User: The target is a LuxR C-terminal-related transcriptional regulator from Klebsiella quasipneumoniae, possibly just one domain.

Target: PPADKLYIAIPDSYNLTRKETFLISLLMGGMPLCHVASTMQLTIKRVYYYRSRVLSKLAVKNNVELVTKVQGMVLRHYRQETGHEIVSLR

Starting binder: SSEEEAIKLLNKLMKEIAEEEKDPTLVKFLKGPVLPPELARKVLRVARRAVREMKKASEEEKEEIKRKAKEELRKLLKEFIKEVNEED

Folding the sequences together gives this model.
Amino acid sequence: PPADKLYIAIPDSYNLTRKETFLISLLMGGMPLCHVASTMQLTIKRVYYYRSRVLSKLAVKNNVELVTKVQGMVLRHYRQETGHEIVSLR
Amino acid sequence: SSEEEAIKLLNKLMKEIAEEEKDPTLVKFLKGPVLPPELARKVLRVARRAVREMKKASEEEKEEIKRKAKEELRKLLKEFIKEVNEED
Repeated sequence: PPADKLYIAIPDSYNLTRKETFLISLLMGGMPLCHVASTMQLTIKRVYYYRSRVLSKLAVKNNVELVTKVQGMVLRHYRQETGHEIVSLR
Repeated sequence: SSEEEAIKLLNKLMKEIAEEEKDPTLVKFLKGPVLPPELARKVLRVARRAVREMKKASEEEKEEIKRKAKEELRKLLKEFIKEVNEED
């Protein structure tokens, strides 16, 4: 089974808003965009808008790069807080 | 370590909350690998406090501490979602 799920702060230096961090957490959980829209009470157009802002702020080009970068942040933060390494976020 | 204990307790309680949740979209969020930073700090604080209290507690008291922590977690999750969705 996968390792324990982690609760990681994205560095404040990226200036992400609460909506933007909420969006990231939903995407990292594999939520389809239509479900993201309903969960956040937004139109799908507004979800694309927030995702575009997140991509820009994290300096990544697409969803694959976004997921990869956030996973790296999660793993580094966990290691810093516990002294342990997470094998994977599956 | 006490941080590992806190994370283990938090994962267990969050899984229980997710199992009780009827909205499959919220279940996916609750079981996801990442929480928003503000929410993550709040839920970890609850779990850390609960672990500290349980180390000084009888077995009967431990169950009550867990129940209270779970209810506090549920409240934090609901409040966070409500607050984020109320922002323009």

Where is the site?

Expert: It spans the target's N-terminal stretch around Y7 and a helical surface including R18, F22 and M28. All structures and outcomes here are model predictions, untested by experiment.

User: How does the binder fare with N11->A + P33->K + L35->F?

Expert: It scores far below the start. Position 33, in the binder's central loop, leaves the target's M28 and L89, and both K33 and F35 settle against target Y7. The binder shifts, and no single swap can be blamed.

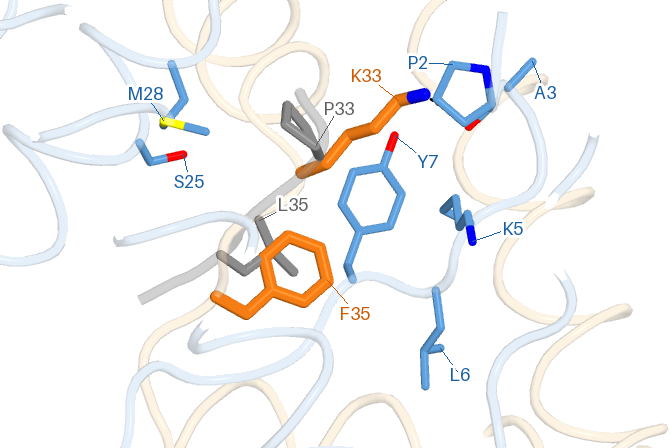
P33->K + L35->F near target Y7 and M28, with old side chains gray, new ones orange and target residues blue. Dashes in these pictures mark polar contacts in a single prediction; some don't hold up in repeat predictions, and the text doesn't count them.

User: What about K31->Y + V34->F + V84->F?

Expert: This falls far below the start, with no reliable placement on the target. V34 originally touches target M28 and V74, and V84 touches target R18, K19 and F22. Bulky rings may crowd either spot.

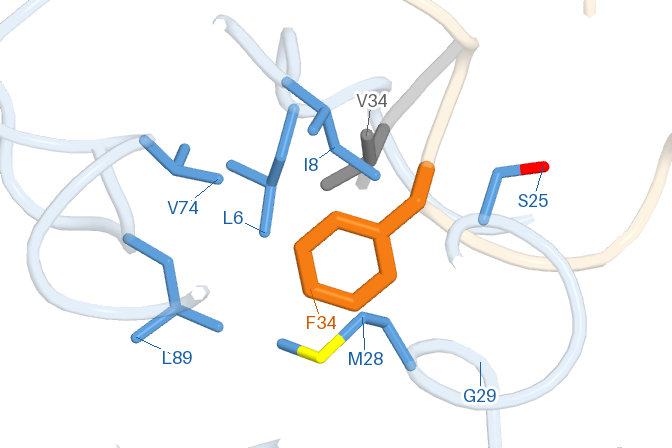
V34->F beside target M28 and V74.

User: And N85->R?

Expert: It scores above the start and becomes the best design so far. On helix 4, arginine keeps the hydrogen bond to target T39's backbone and the contact with Q41, while its own backbone now bonds to target K19. Binder L30 and G32 also gain bonds to target K5, which may help.

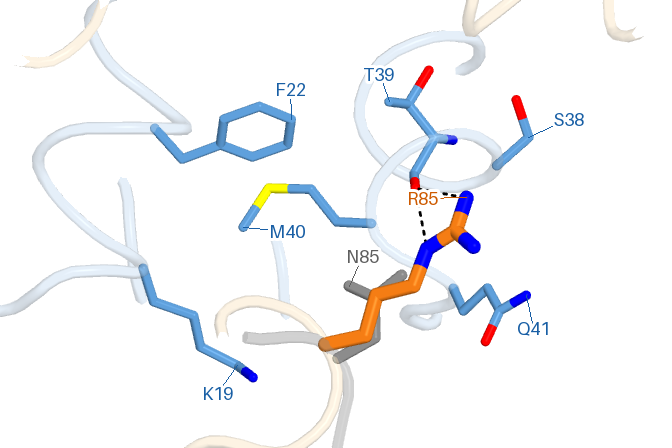
N85->R near target K19, T39 and Q41.

User: Adding L35->I?

Expert: That scores below the best design so far. This loop residue trades contact with target K5 and a backbone bond to target L6 for packing on Y7. Isoleucine's branch near the backbone may suit the loop less well.

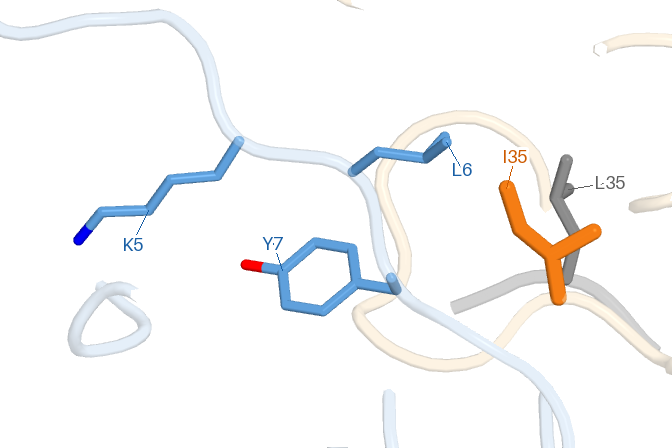
L35->I beside target K5, L6 and Y7.

User: K12->R + K15->R + P33->G?

Expert: The result is far below the N85->R design. R12 stays off the target and R15 gains a salt bridge with target D4, but G33 loses proline's backbone bond to target L6. Neighboring binder residues also release target K5, suggesting a loosened loop.

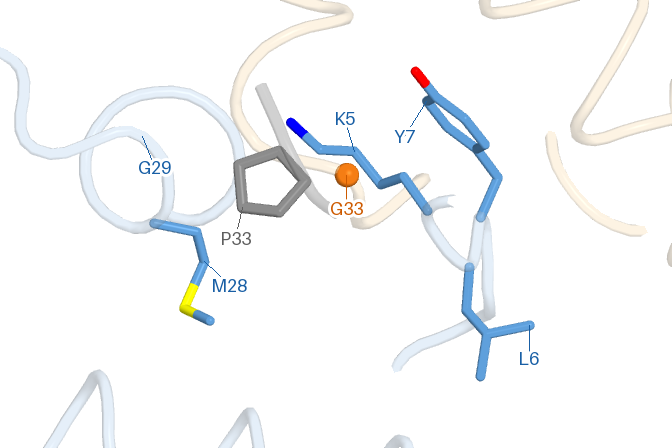
P33->G near target L6 and G29.

User: What does K15->R do alone?

Expert: It scores below the best design so far. Neither side chain holds a steady contact from helix 1. Binder P33's bond to target L6 disappears, but the link to this swap is unclear.

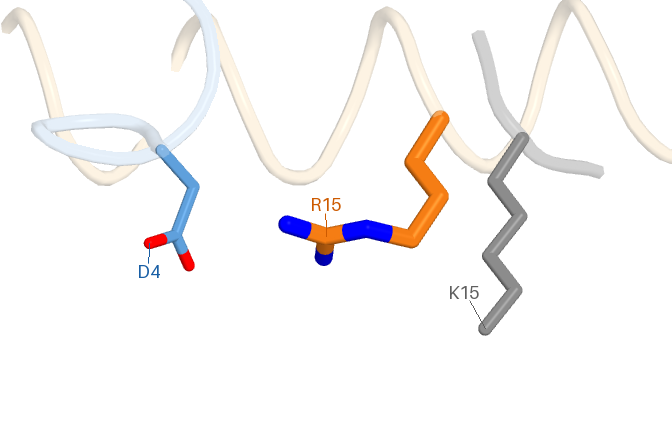
K15->R near target D4.

User: F80->N + E86->D + E87->K?

Expert: These land far below the best design so far, without a dependable pose. Position 86 has no steady contact to lose, but N80 removes a ring lying against target R18 and F22. K87 puts positive charge where glutamate meets target R18 and K19, plausibly causing repulsion.

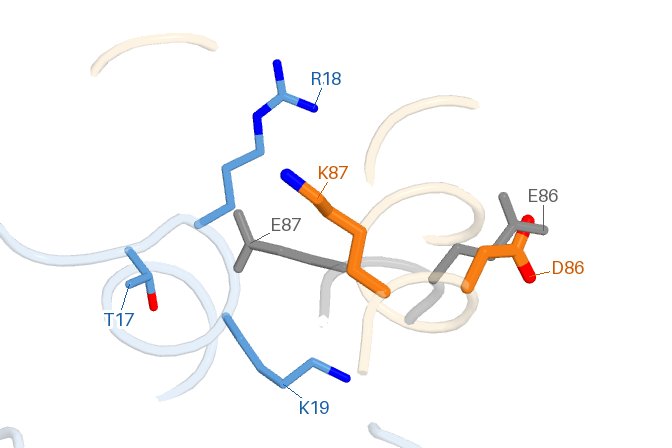
E87->K + E86->D near target R18 and K19.

User: How about N11->L + P33->F + L44->W?

Expert: The design scores far below the N85->R version. The binder shifts, and F33 pairs its backbone with target I8. However, L11 gives up asparagine's hydrogen bonds to target D4 and K5, and W44 loses leucine's contact with target Y7.

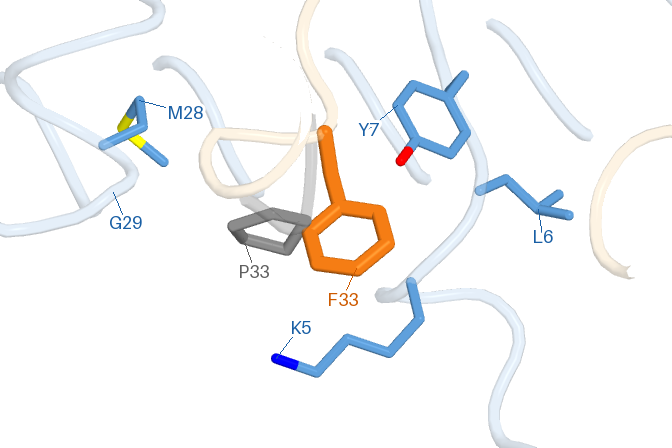
P33->F near target K5, L6 and Y7.

User: E79->K?

Expert: It comes in below the best design so far. This helix 4 position has no steady target contact either way. Binder P36 and P37 lose packing on target S25 and T21, respectively, for no evident reason.

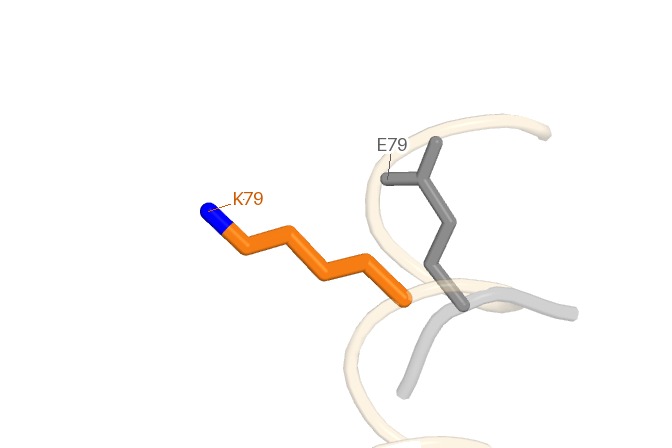
E79->K, with no target residue close enough to draw.

User: And M14->L + P37->F?

Expert: Together they score far below the best design so far. L14 still touches target K5, but F37, starting helix 3, leaves target T21 for L89 and a backbone bond to I8. Binder P36 also loses target T21, so the ring may displace this turn.

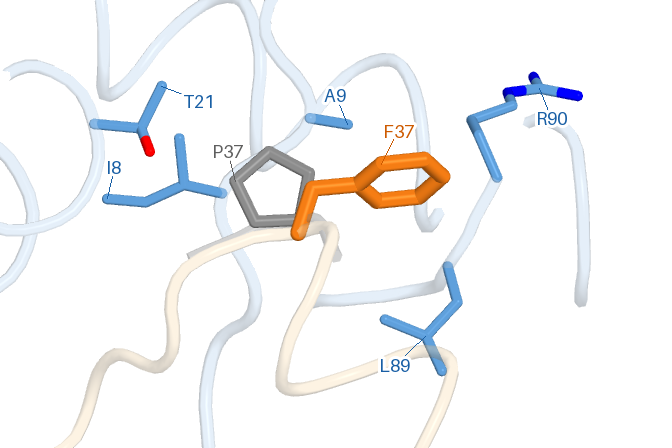
P37->F among target I8, T21 and L89.

User: K8->L + K28->D?

Expert: This pair scores above the N85->R design and is carried forward. Position 8 makes no steady contact, and position 28, on helix 2, touches target M31 before and after. Contacts don't explain the gain, though shedding positive charge might suit a site bearing lysines and arginine.

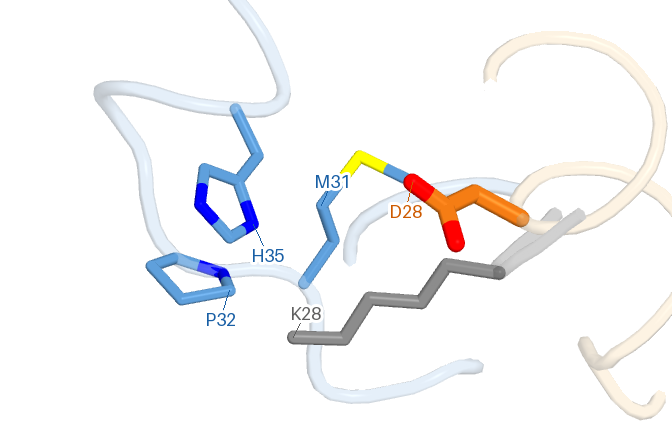
K28->D near target M31 and H35.

User: What about K15->R on this background?

Expert: Again it scores below the best design so far. Like lysine, arginine finds no steady partner. Binder D28 gains a hydrogen bond to target H35 while binder P36 leaves target S25, so the cause remains uncertain.

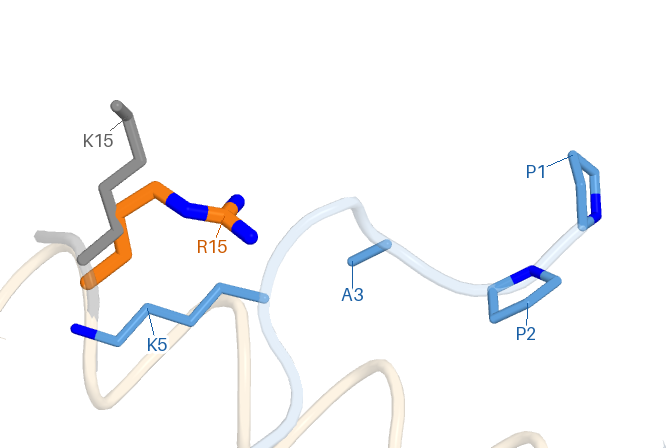
K15->R near target P2 and K5.

User: K15->R + L26->V + P33->G?

Expert: That scores about level with the best design so far, which stays in place. V26 remains off the target, R15 reaches target P2, and G33 exchanges packing on target M28 and L89 for a backbone bond to I8. Gains and losses may cancel.

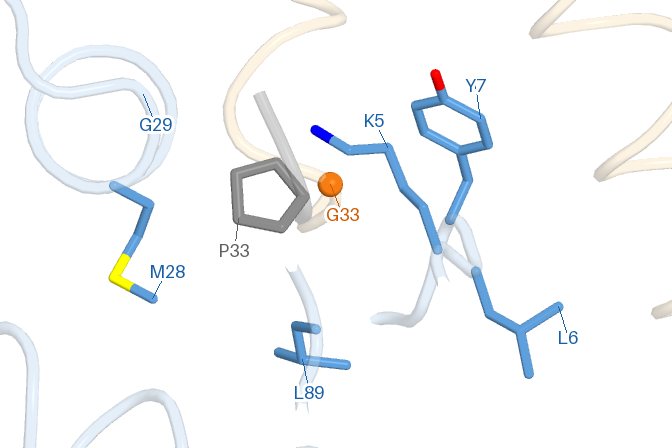
P33->G near target M28 and L89.

User: L35->G?

Expert: The design drops far below the best so far. Glycine loses leucine's packing on target Y7, and binder V34 lets go of target M28 and V74. Leucine probably both covers the tyrosine and steadies the loop.

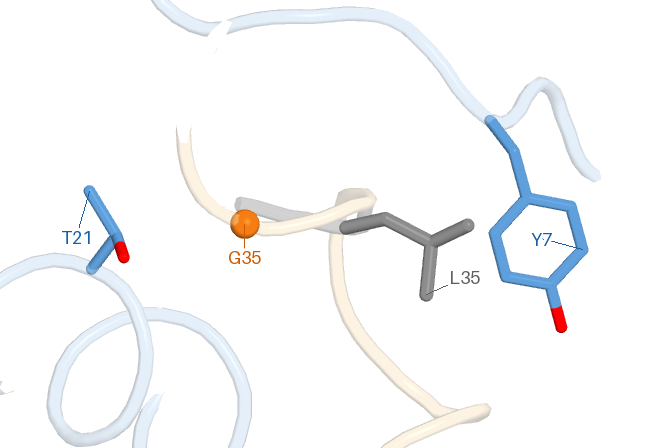
L35->G near target Y7 and T21.

User: E3->A + F29->L + V84->F?

Expert: These score far below the best design so far. A3 removes a like-charge pairing with target E81, but L29 keeps only target F22, losing L26. F84 loses target R18 and the backbone bond to K19, again hinting that this spot favors a small residue.

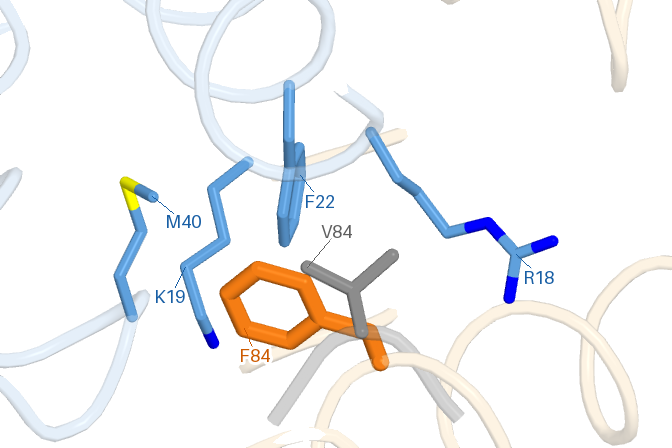
V84->F among target R18, K19, F22 and M40.

User: P33->F + P36->A + R85->K?

Expert: This combination scores above the best design so far and replaces it. The binder shifts, and F33 lies along target K5, L6 and Y7, its backbone bonded to I8. Unlike proline, phenylalanine has a backbone NH available for pairing. A36 retains target T21, while K85 only grazes the target. Since F33 also appears in a much poorer design, its companions seem to matter.

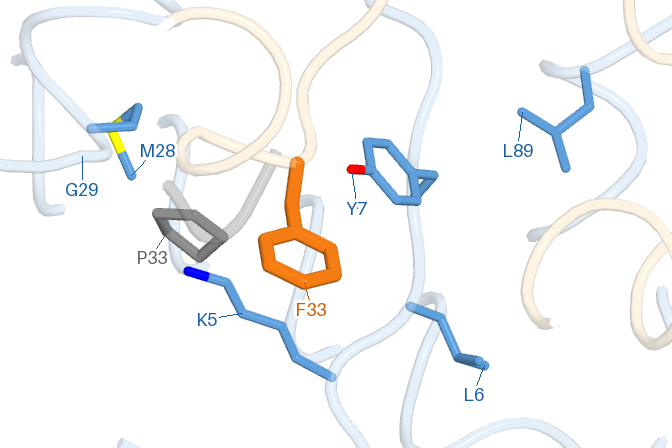
P33->F beside target K5, L6 and Y7.

User: M14->E + A40->K + L44->F?

Expert: They score far below the best design so far. On helix 3, K40 adds a hydrogen bond to target H77 and F44 reaches target Y7. Yet E14 largely loses methionine's contact with that tyrosine, and binder K15 releases target K5. Charge may be unwelcome against the ring, though no swap is isolated.

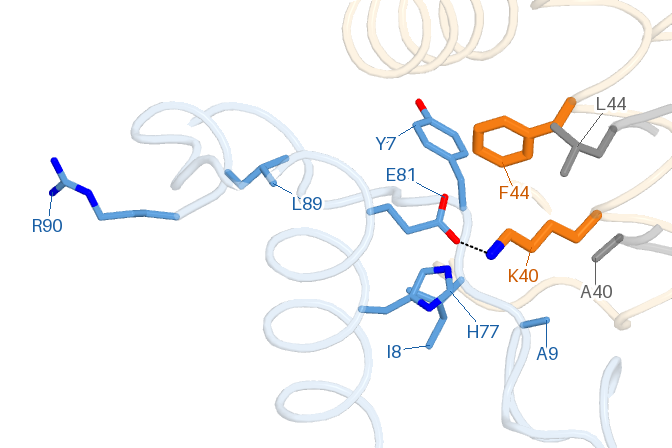
A40->K + L44->F near target Y7, A9 and H77.

User: Which design is best overall?

Expert: The one carrying K8->L + K28->D + P33->F + P36->A + N85->K, the last by way of arginine. It scores far above the start, with a confidently predicted interface.

Final binder: SSEEEAILLLNKLMKEIAEEEKDPTLVDFLKGFVLAPELARKVLRVARRAVREMKKASEEEKEEIKRKAKEELRKLLKEFIKEVKEED

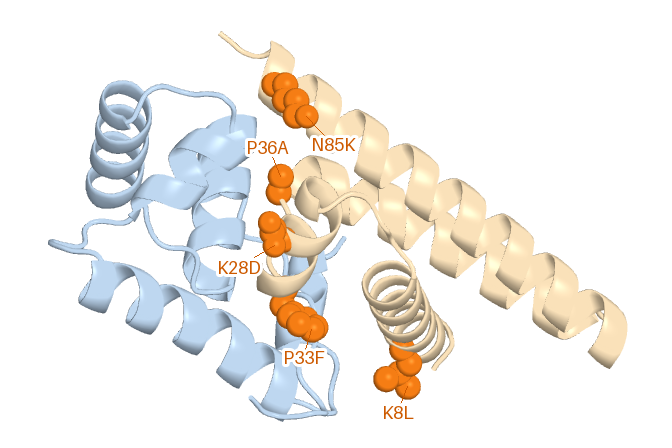
The final complex, with the target pale blue, the binder pale orange and changed side chains as orange spheres.

User: What does this target want from a binder?

Expert: The predictions favor a loop whose backbone pairs with target I8 and I10, with hydrophobic F33, V34 and L35, while binder M14 and L30 help cover target Y7. Binder N11 and K15 supply hydrogen bonds to the backbone nearby.

On the target's helical surface, they favor hydrophobic F29, I81 and compact V84 against F22, with binder F80 against R18. Acidic binder residues E38, E83 and E87 meet target R18, and binder R41 pairs with target D12.

Single swaps argue against isoleucine or glycine at binder position 35, arginine at 15 and lysine at 79. Less certainly, since the evidence comes from combined swaps, the predictions disfavor bulky rings at 34, 37 and 84, and positive charge at 87.